# Mutational Analysis of an Antibody Fv Modelled Against a Clostridial Helix-Turn-Helix Protein

The starting design was an antibody Fv that sat on its target, a helix-turn-helix domain protein from Clostridium, through the heavy-chain loops. All structures and binding outcomes described here came from computation rather than experiment.

Target: MIKETRQEKRITQSKLARNLGISKGYLSKLEKHPSLCNPNVNLILKLSKELTVDPVKIFLYFIKEKKN

Starting design: VH: QVQLVQSGAEVKKPGSSVKVSCKASGGDFDFYDYSWVRQAPGQGLEWMGRIFPYLGTTNYAQKFQGRVTITADKSTSTAYMELSSLRSEDTAVYYCARDLELDYGRLYLPLYWGQGTLVTVSS VL: DIQMTQSPSSVSASVGDRVTITCRASQGISNYLAWYQQTPGKAPKLLIYAASTLQSGVPSRFSGSGSGTDFTLTISSLQPEDFATYYCQQYNSNPLTFGPGTKVDIK

Numbering ran sequentially along each chain; binder residues are marked VH or VL. In CDR-H1, VH F31 lay against target L60, Y61 and K64, while VH Y32 hydrogen-bonded to target E4. Target K57 was surrounded by VH D33, F52, E101 and Y108. In CDR-H3, VH R98 formed salt bridges with target E4 and E8, and VH Y104 rested on target S48, K49 and T52. Each design was built from, and compared with, the best so far, termed the template.

## 1. VH Y32F/L100Y/Y104F

When VH Y32F/L100Y/Y104F was introduced, predicted binding improved. VH F32 gave up the hydrogen bond to target E4 but packed against both E4 and M1. In CDR-H3, VH Y100 reached target K9, whereas leucine had only grazed E8. VH F104 kept its backbone hydrogen bond to target T52. Neither lost hydroxyl appeared essential, although no single mutation could be credited. This design became the template.

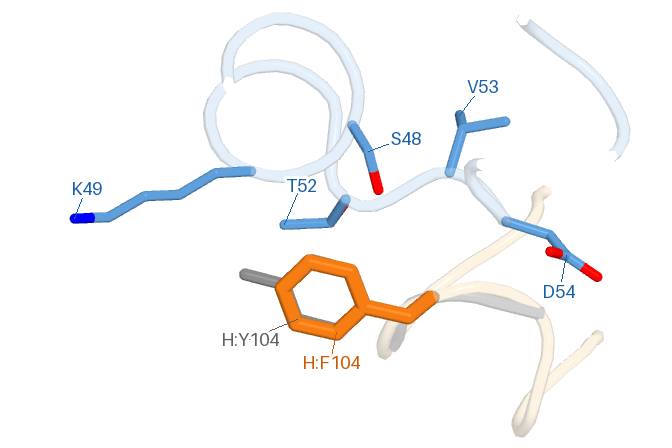
VH Y104F beside target S48, K49 and T52, with the old side chain in gray, the new in orange and target residues in blue. Each close-up shows one of several predicted models, with close polar atoms joined by dashes; the text follows the consensus of the predictions, so the two can differ.

## 2. VH F52V

The modelled complex suggested that VH F52V greatly loosened binding. The CDR-H2 phenylalanine had lain against target K57, which valine no longer reached, and VH Y54 and L55 lost their packing on target L60. The ring probably both covered the lysine's aliphatic stem and supported neighbouring residues. The template was retained.

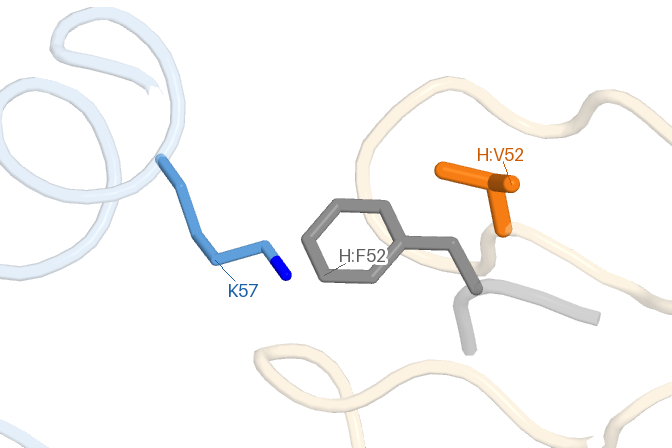
VH F52V with target K57.

## 3. VH F31H/D33L/F104S

The VH F31H/D33L/F104S variant was predicted to be a far worse binder, and was discarded. It could not be placed reliably on the target. The mutations replaced the ring against target L60 and Y61, a charge partner of K57 and the ring on S48 and K49, and any of these losses might have been responsible.

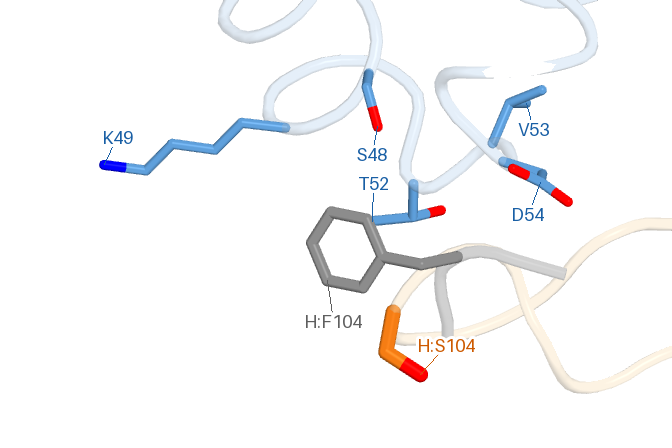
VH F104S, laid onto the template's pose, with target S48, K49 and T52.

## 4. VH F32N

Under VH F32N, computed affinity fell, so the template stood. Phenylalanine had covered target M1 and E4, whereas asparagine merely brushed E4. The nearby salt bridge from VH D30 to target K64 also disappeared. A small polar amide was presumably a poor substitute for a ring beside methionine.

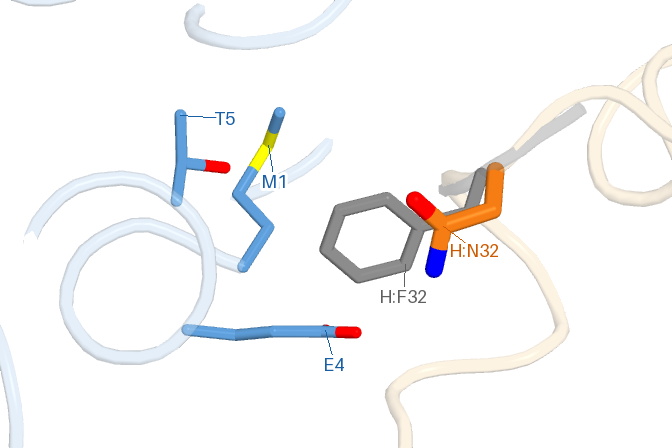
VH F32N with target M1, E4 and T5.

## 5. VH G27T

Following VH G27T, the Fv was predicted to bind more strongly. The CDR-H1 glycine had scarcely met target E4, but threonine hydrogen-bonded to it. A short hydroxyl side chain suits a carboxylate, and the new bond apparently outweighed lost packing of VH Y112 on target E8 and VL S56 on target R10. The mutation entered the template.

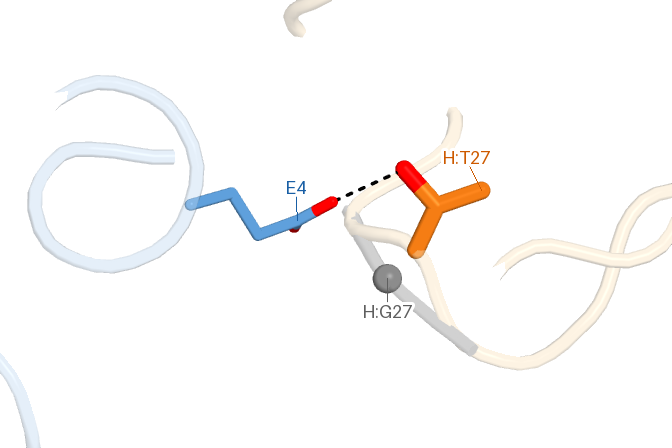
VH G27T with target E4.

## 6. VH D99L with VL L54E/N94D

Predicted binding with VH D99L and VL L54E/N94D was about equal to that of the template, which was kept. None of these positions touched the target consistently, before or after mutation. Elsewhere, VH Y100 gained a hydrogen bond to target K9 and VH F104 lost packing on T52, with little apparent net effect.

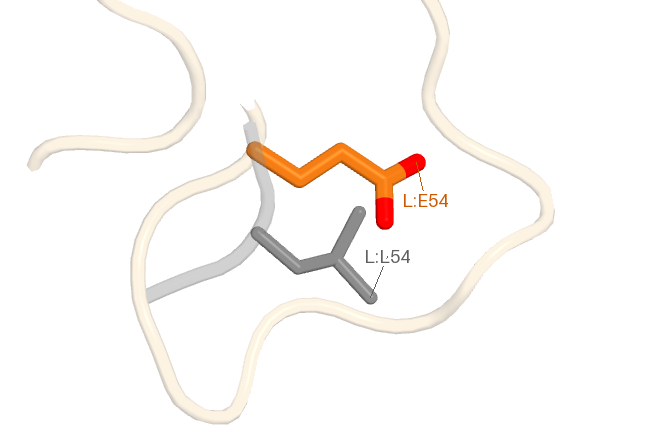
VL L54E, with no target residue close enough to be drawn.

## 7. VH T27Y/F32N/E101D

Introducing VH T27Y/F32N/E101D caused a steep decline in predicted binding, and the design was set aside. No dependable pose emerged. VH F32N had already been unfavourable alone, and here the threonine bonded to target E4 was replaced too. Aspartate preserved the charge of VH E101 in CDR-H3 but may have been too short to span target D54 and K57.

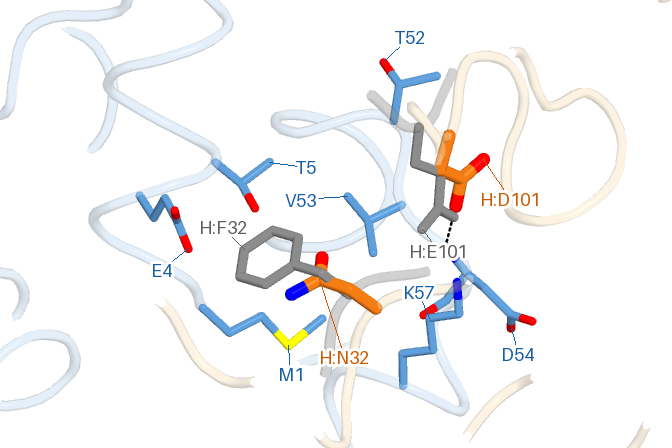
VH E101D and F32N with target M1, E4, D54 and K57.

## 8. VH D30W/Y100H/F104S

Modelling indicated that VH D30W/Y100H/F104S weakened binding sharply, leaving the template unchanged. The binding mode became uncertain. The mutations removed the charge paired with target K64, shrank the ring on K9 and eliminated the ring over S48, K49, T52 and V53. VH F104S was shared with design 3, which made it a suspect without isolating its effect.

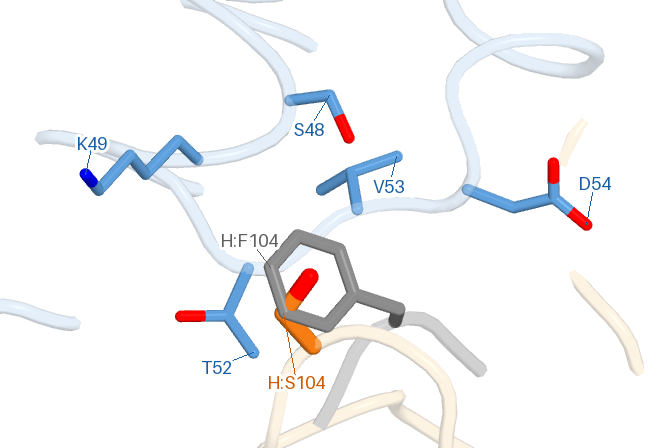
VH F104S with target S48, K49, T52 and V53.

## 9. VL Y91F

The VL Y91F variant looked neither better nor worse in predicted binding, and was not adopted. This CDR-L3 position made no lasting target contact with either ring, so its hydroxyl probably had little to offer the interface. VH Y100 again gained a hydrogen bond to target K9 without evident benefit.

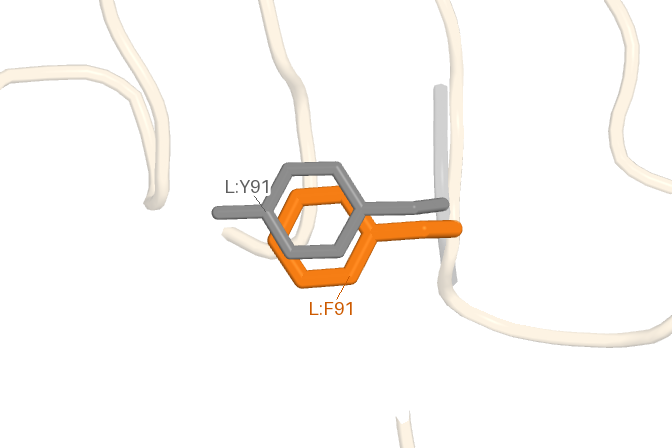
VL Y91F, with no target residue close enough to be drawn.

## 10. VH T27G/F32S with VL N94D

Under VH T27G/F32S and VL N94D, expected affinity dropped markedly, and the template was kept. The complex could not be modelled with confidence. VL N94D had been tolerated in design 6, so the likelier cause lay in CDR-H1, which lost both the hydroxyl bonded to target E4 and the ring covering M1 and E4.

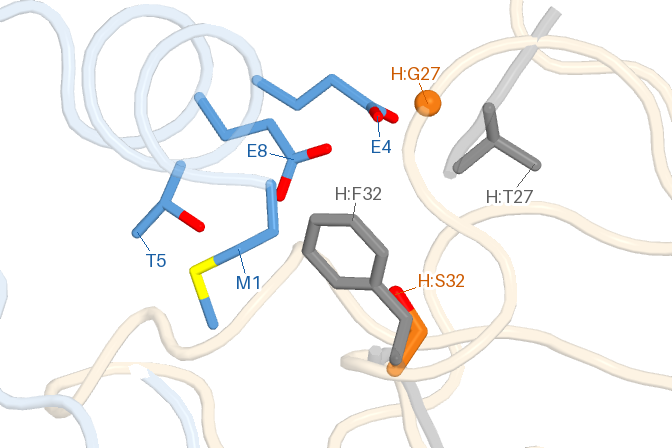
VH F32S and T27G, laid onto the template's pose, with target M1, E4, T5 and E8.

## 11. VH D30S/F32R/Y54F

Following VH D30S/F32R/Y54F, modelled binding was much weaker, and the design was dropped. VH R32 nevertheless formed a salt bridge with target E4 and hydrogen bonds to T5 and the M1 backbone, while VH F54 preserved the packing on target L60 and K64. VH S30 lost the salt bridge to target K64, and VH E101 its backbone bond to K9. The new polar contacts may not have repaid these losses and the cost of stripping water from arginine.

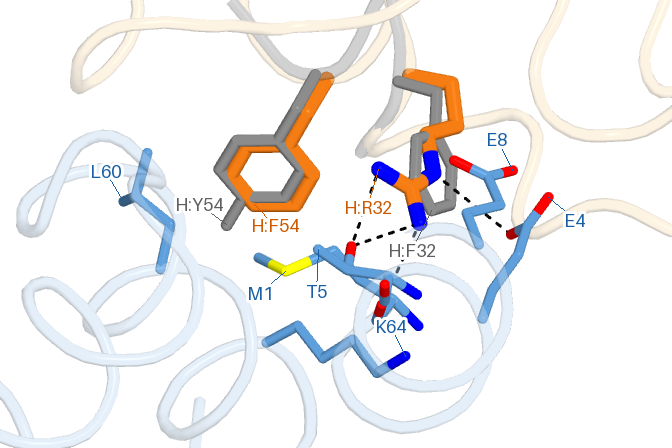
VH F32R and Y54F with target M1, E4, T5, L60 and K64.

## 12. VH L55F/E101R/F104W

VH L55F/E101R/F104W was computed to bind far less well than the template, and was not pursued. Its placement was unresolved. Arginine put a positive charge where glutamate had paired with target K57, making repulsion plausible. The larger side chains at VH 55 and 104 might also have crowded target L60 and the S48 to V53 surface.

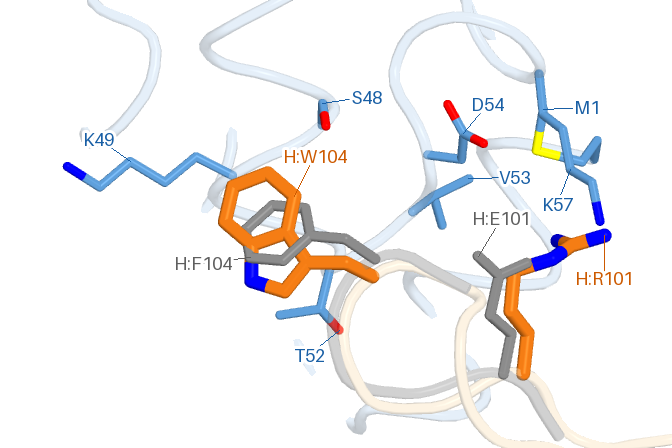
VH F104W and E101R with target S48, K49, T52, D54 and K57.

## 13. VH F31Y/F52N/L102I

With VH F31Y/F52N/L102I, predicted binding declined severely, so the template remained. No convincing pose was found. Losing the VH F52 ring from target K57 echoed design 2 and may have sufficed. The hydroxyl added near target L60 and Y61, and the altered branching at VH 102, which had only skimmed target K9 and T52, could not be assessed separately.

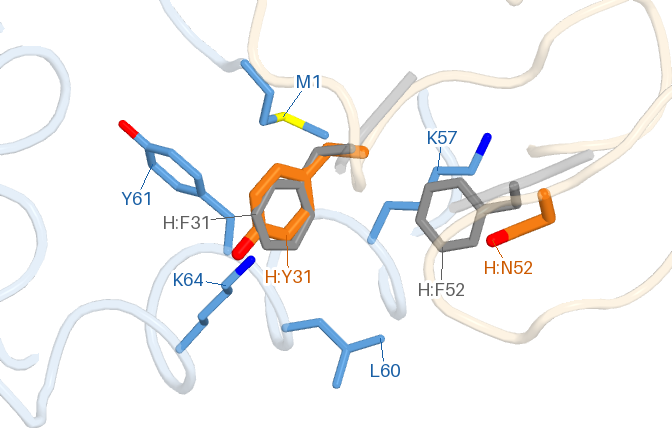
VH F31Y and F52N with target K57, L60, Y61 and K64.

## 14. VH L107G with VL L54E/Y91F

The model suggested that VH L107G with VL L54E/Y91F tightened binding. VH 107 and VL 91 stayed clear of the target, while VL E54 in CDR-L2 gained a backbone hydrogen bond to target R10. VH L102 acquired backbone hydrogen bonds to target K9 and T52, although VH E101 stopped packing on K57. Both VL mutations had appeared in neutral designs, so glycine may have let CDR-H3 settle differently, but it was never tested alone. All three mutations were carried forward.

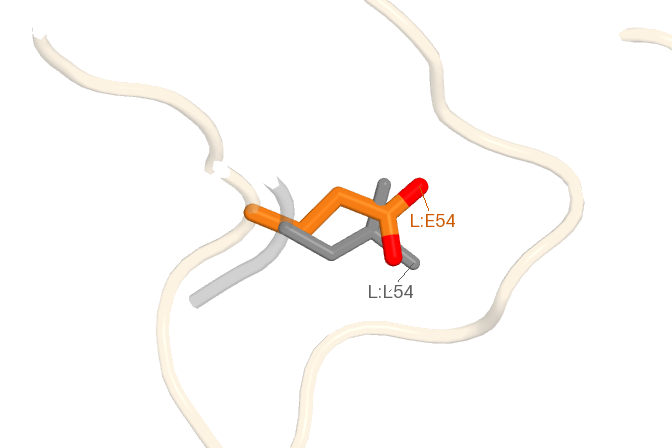
VL L54E, with no target residue close enough to be drawn.

## 15. VH E101Q/L102F/Y108F

The VH E101Q/L102F/Y108F variant looked a much poorer binder in the model, and was not retained. VH Q101 lost the salt bridge to target K57 and the hydrogen bond to the D54 backbone, and VH F108 lacked the hydroxyl that had bonded K57. VH F102 lost the backbone bonds to target K9 and T52, and VH T27 released target E4. Added packing elsewhere apparently could not replace this polar network.

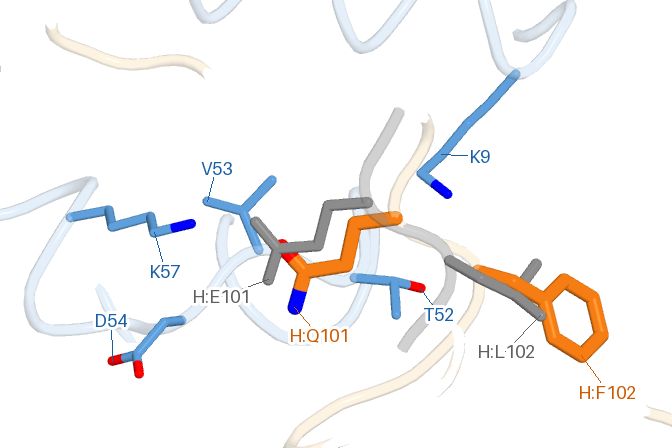
VH E101Q and L102F with target K9, T52, D54 and K57.

## 16. VH G26H

Under VH G26H, predicted affinity moved downward, and the template was kept. Glycine had lain at the fringe of target E4, and histidine made no stable contact. VH D28 shifted toward target Y61 and lost its backbone bond to E4, while the VH R98 salt bridge to E4 also broke. Glycine probably permitted a CDR-H1 conformation that histidine disfavoured.

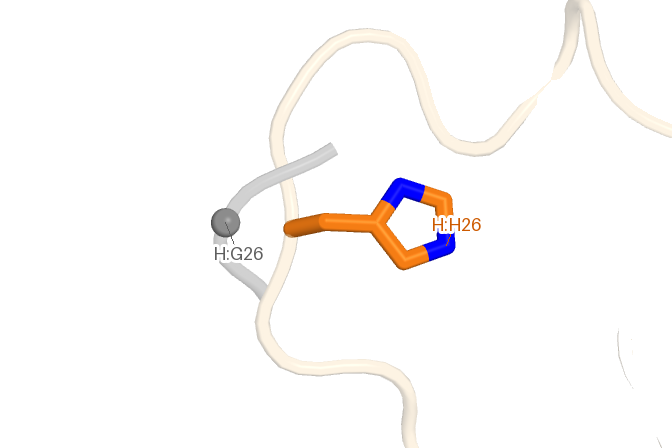
VH G26H, with no target residue close enough to be drawn.

## The final design and the preferences of the target

Design 14 was the best overall, combining VH G27T/Y32F/L100Y/Y104F/L107G with VL L54E/Y91F. Its interface was modelled confidently, and its predicted binding far exceeded that of the starting design.

Final design: VH: QVQLVQSGAEVKKPGSSVKVSCKASGTDFDFFDYSWVRQAPGQGLEWMGRIFPYLGTTNYAQKFQGRVTITADKSTSTAYMELSSLRSEDTAVYYCARDYELDFGRGYLPLYWGQGTLVTVSS VL: DIQMTQSPSSVSASVGDRVTITCRASQGISNYLAWYQQTPGKAPKLLIYAASTEQSGVPSRFSGSGSGTDFTLTISSLQPEDFATYYCQQFNSNPLTFGPGTKVDIK

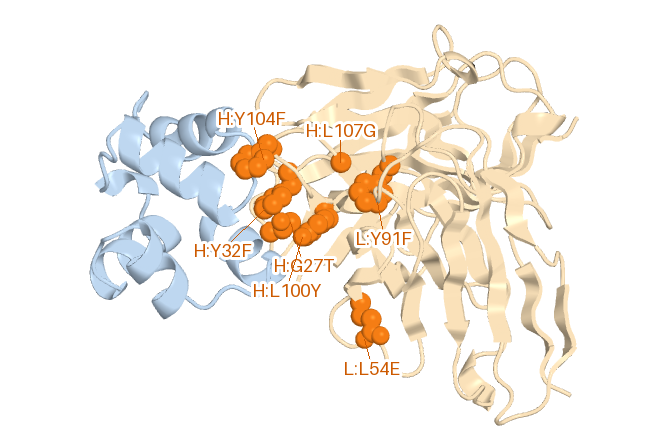
The whole final complex, with the target in pale blue, the binder in pale orange and side chains differing from the start as orange spheres.

The predictions favoured aromatic cover combined with well-placed polar partners. Single mutations gave the clearest evidence, supporting phenylalanine at VH 52 against target K57, phenylalanine at VH 32 over target M1 and E4, threonine at VH 27 bonding to E4, and glycine at VH 26.

Less directly, they favoured surrounding target K57 with acidic side chains at VH 33 and 101 and a tyrosine hydroxyl at VH 108. Target L60 and Y61 suited the phenylalanine at VH 31, K9 the tyrosine at VH 100, and S48, K49 and T52 the phenylalanine at VH 104. Arginine at VH 98 complemented target E4 and E8, while the VH 102 backbone engaged K9 and T52.

The changes to avoid, on these predictions, were replacing interface rings with small or polar residues, adding bulk at VH 26, and shortening, neutralising or reversing the acidic partners of target K57.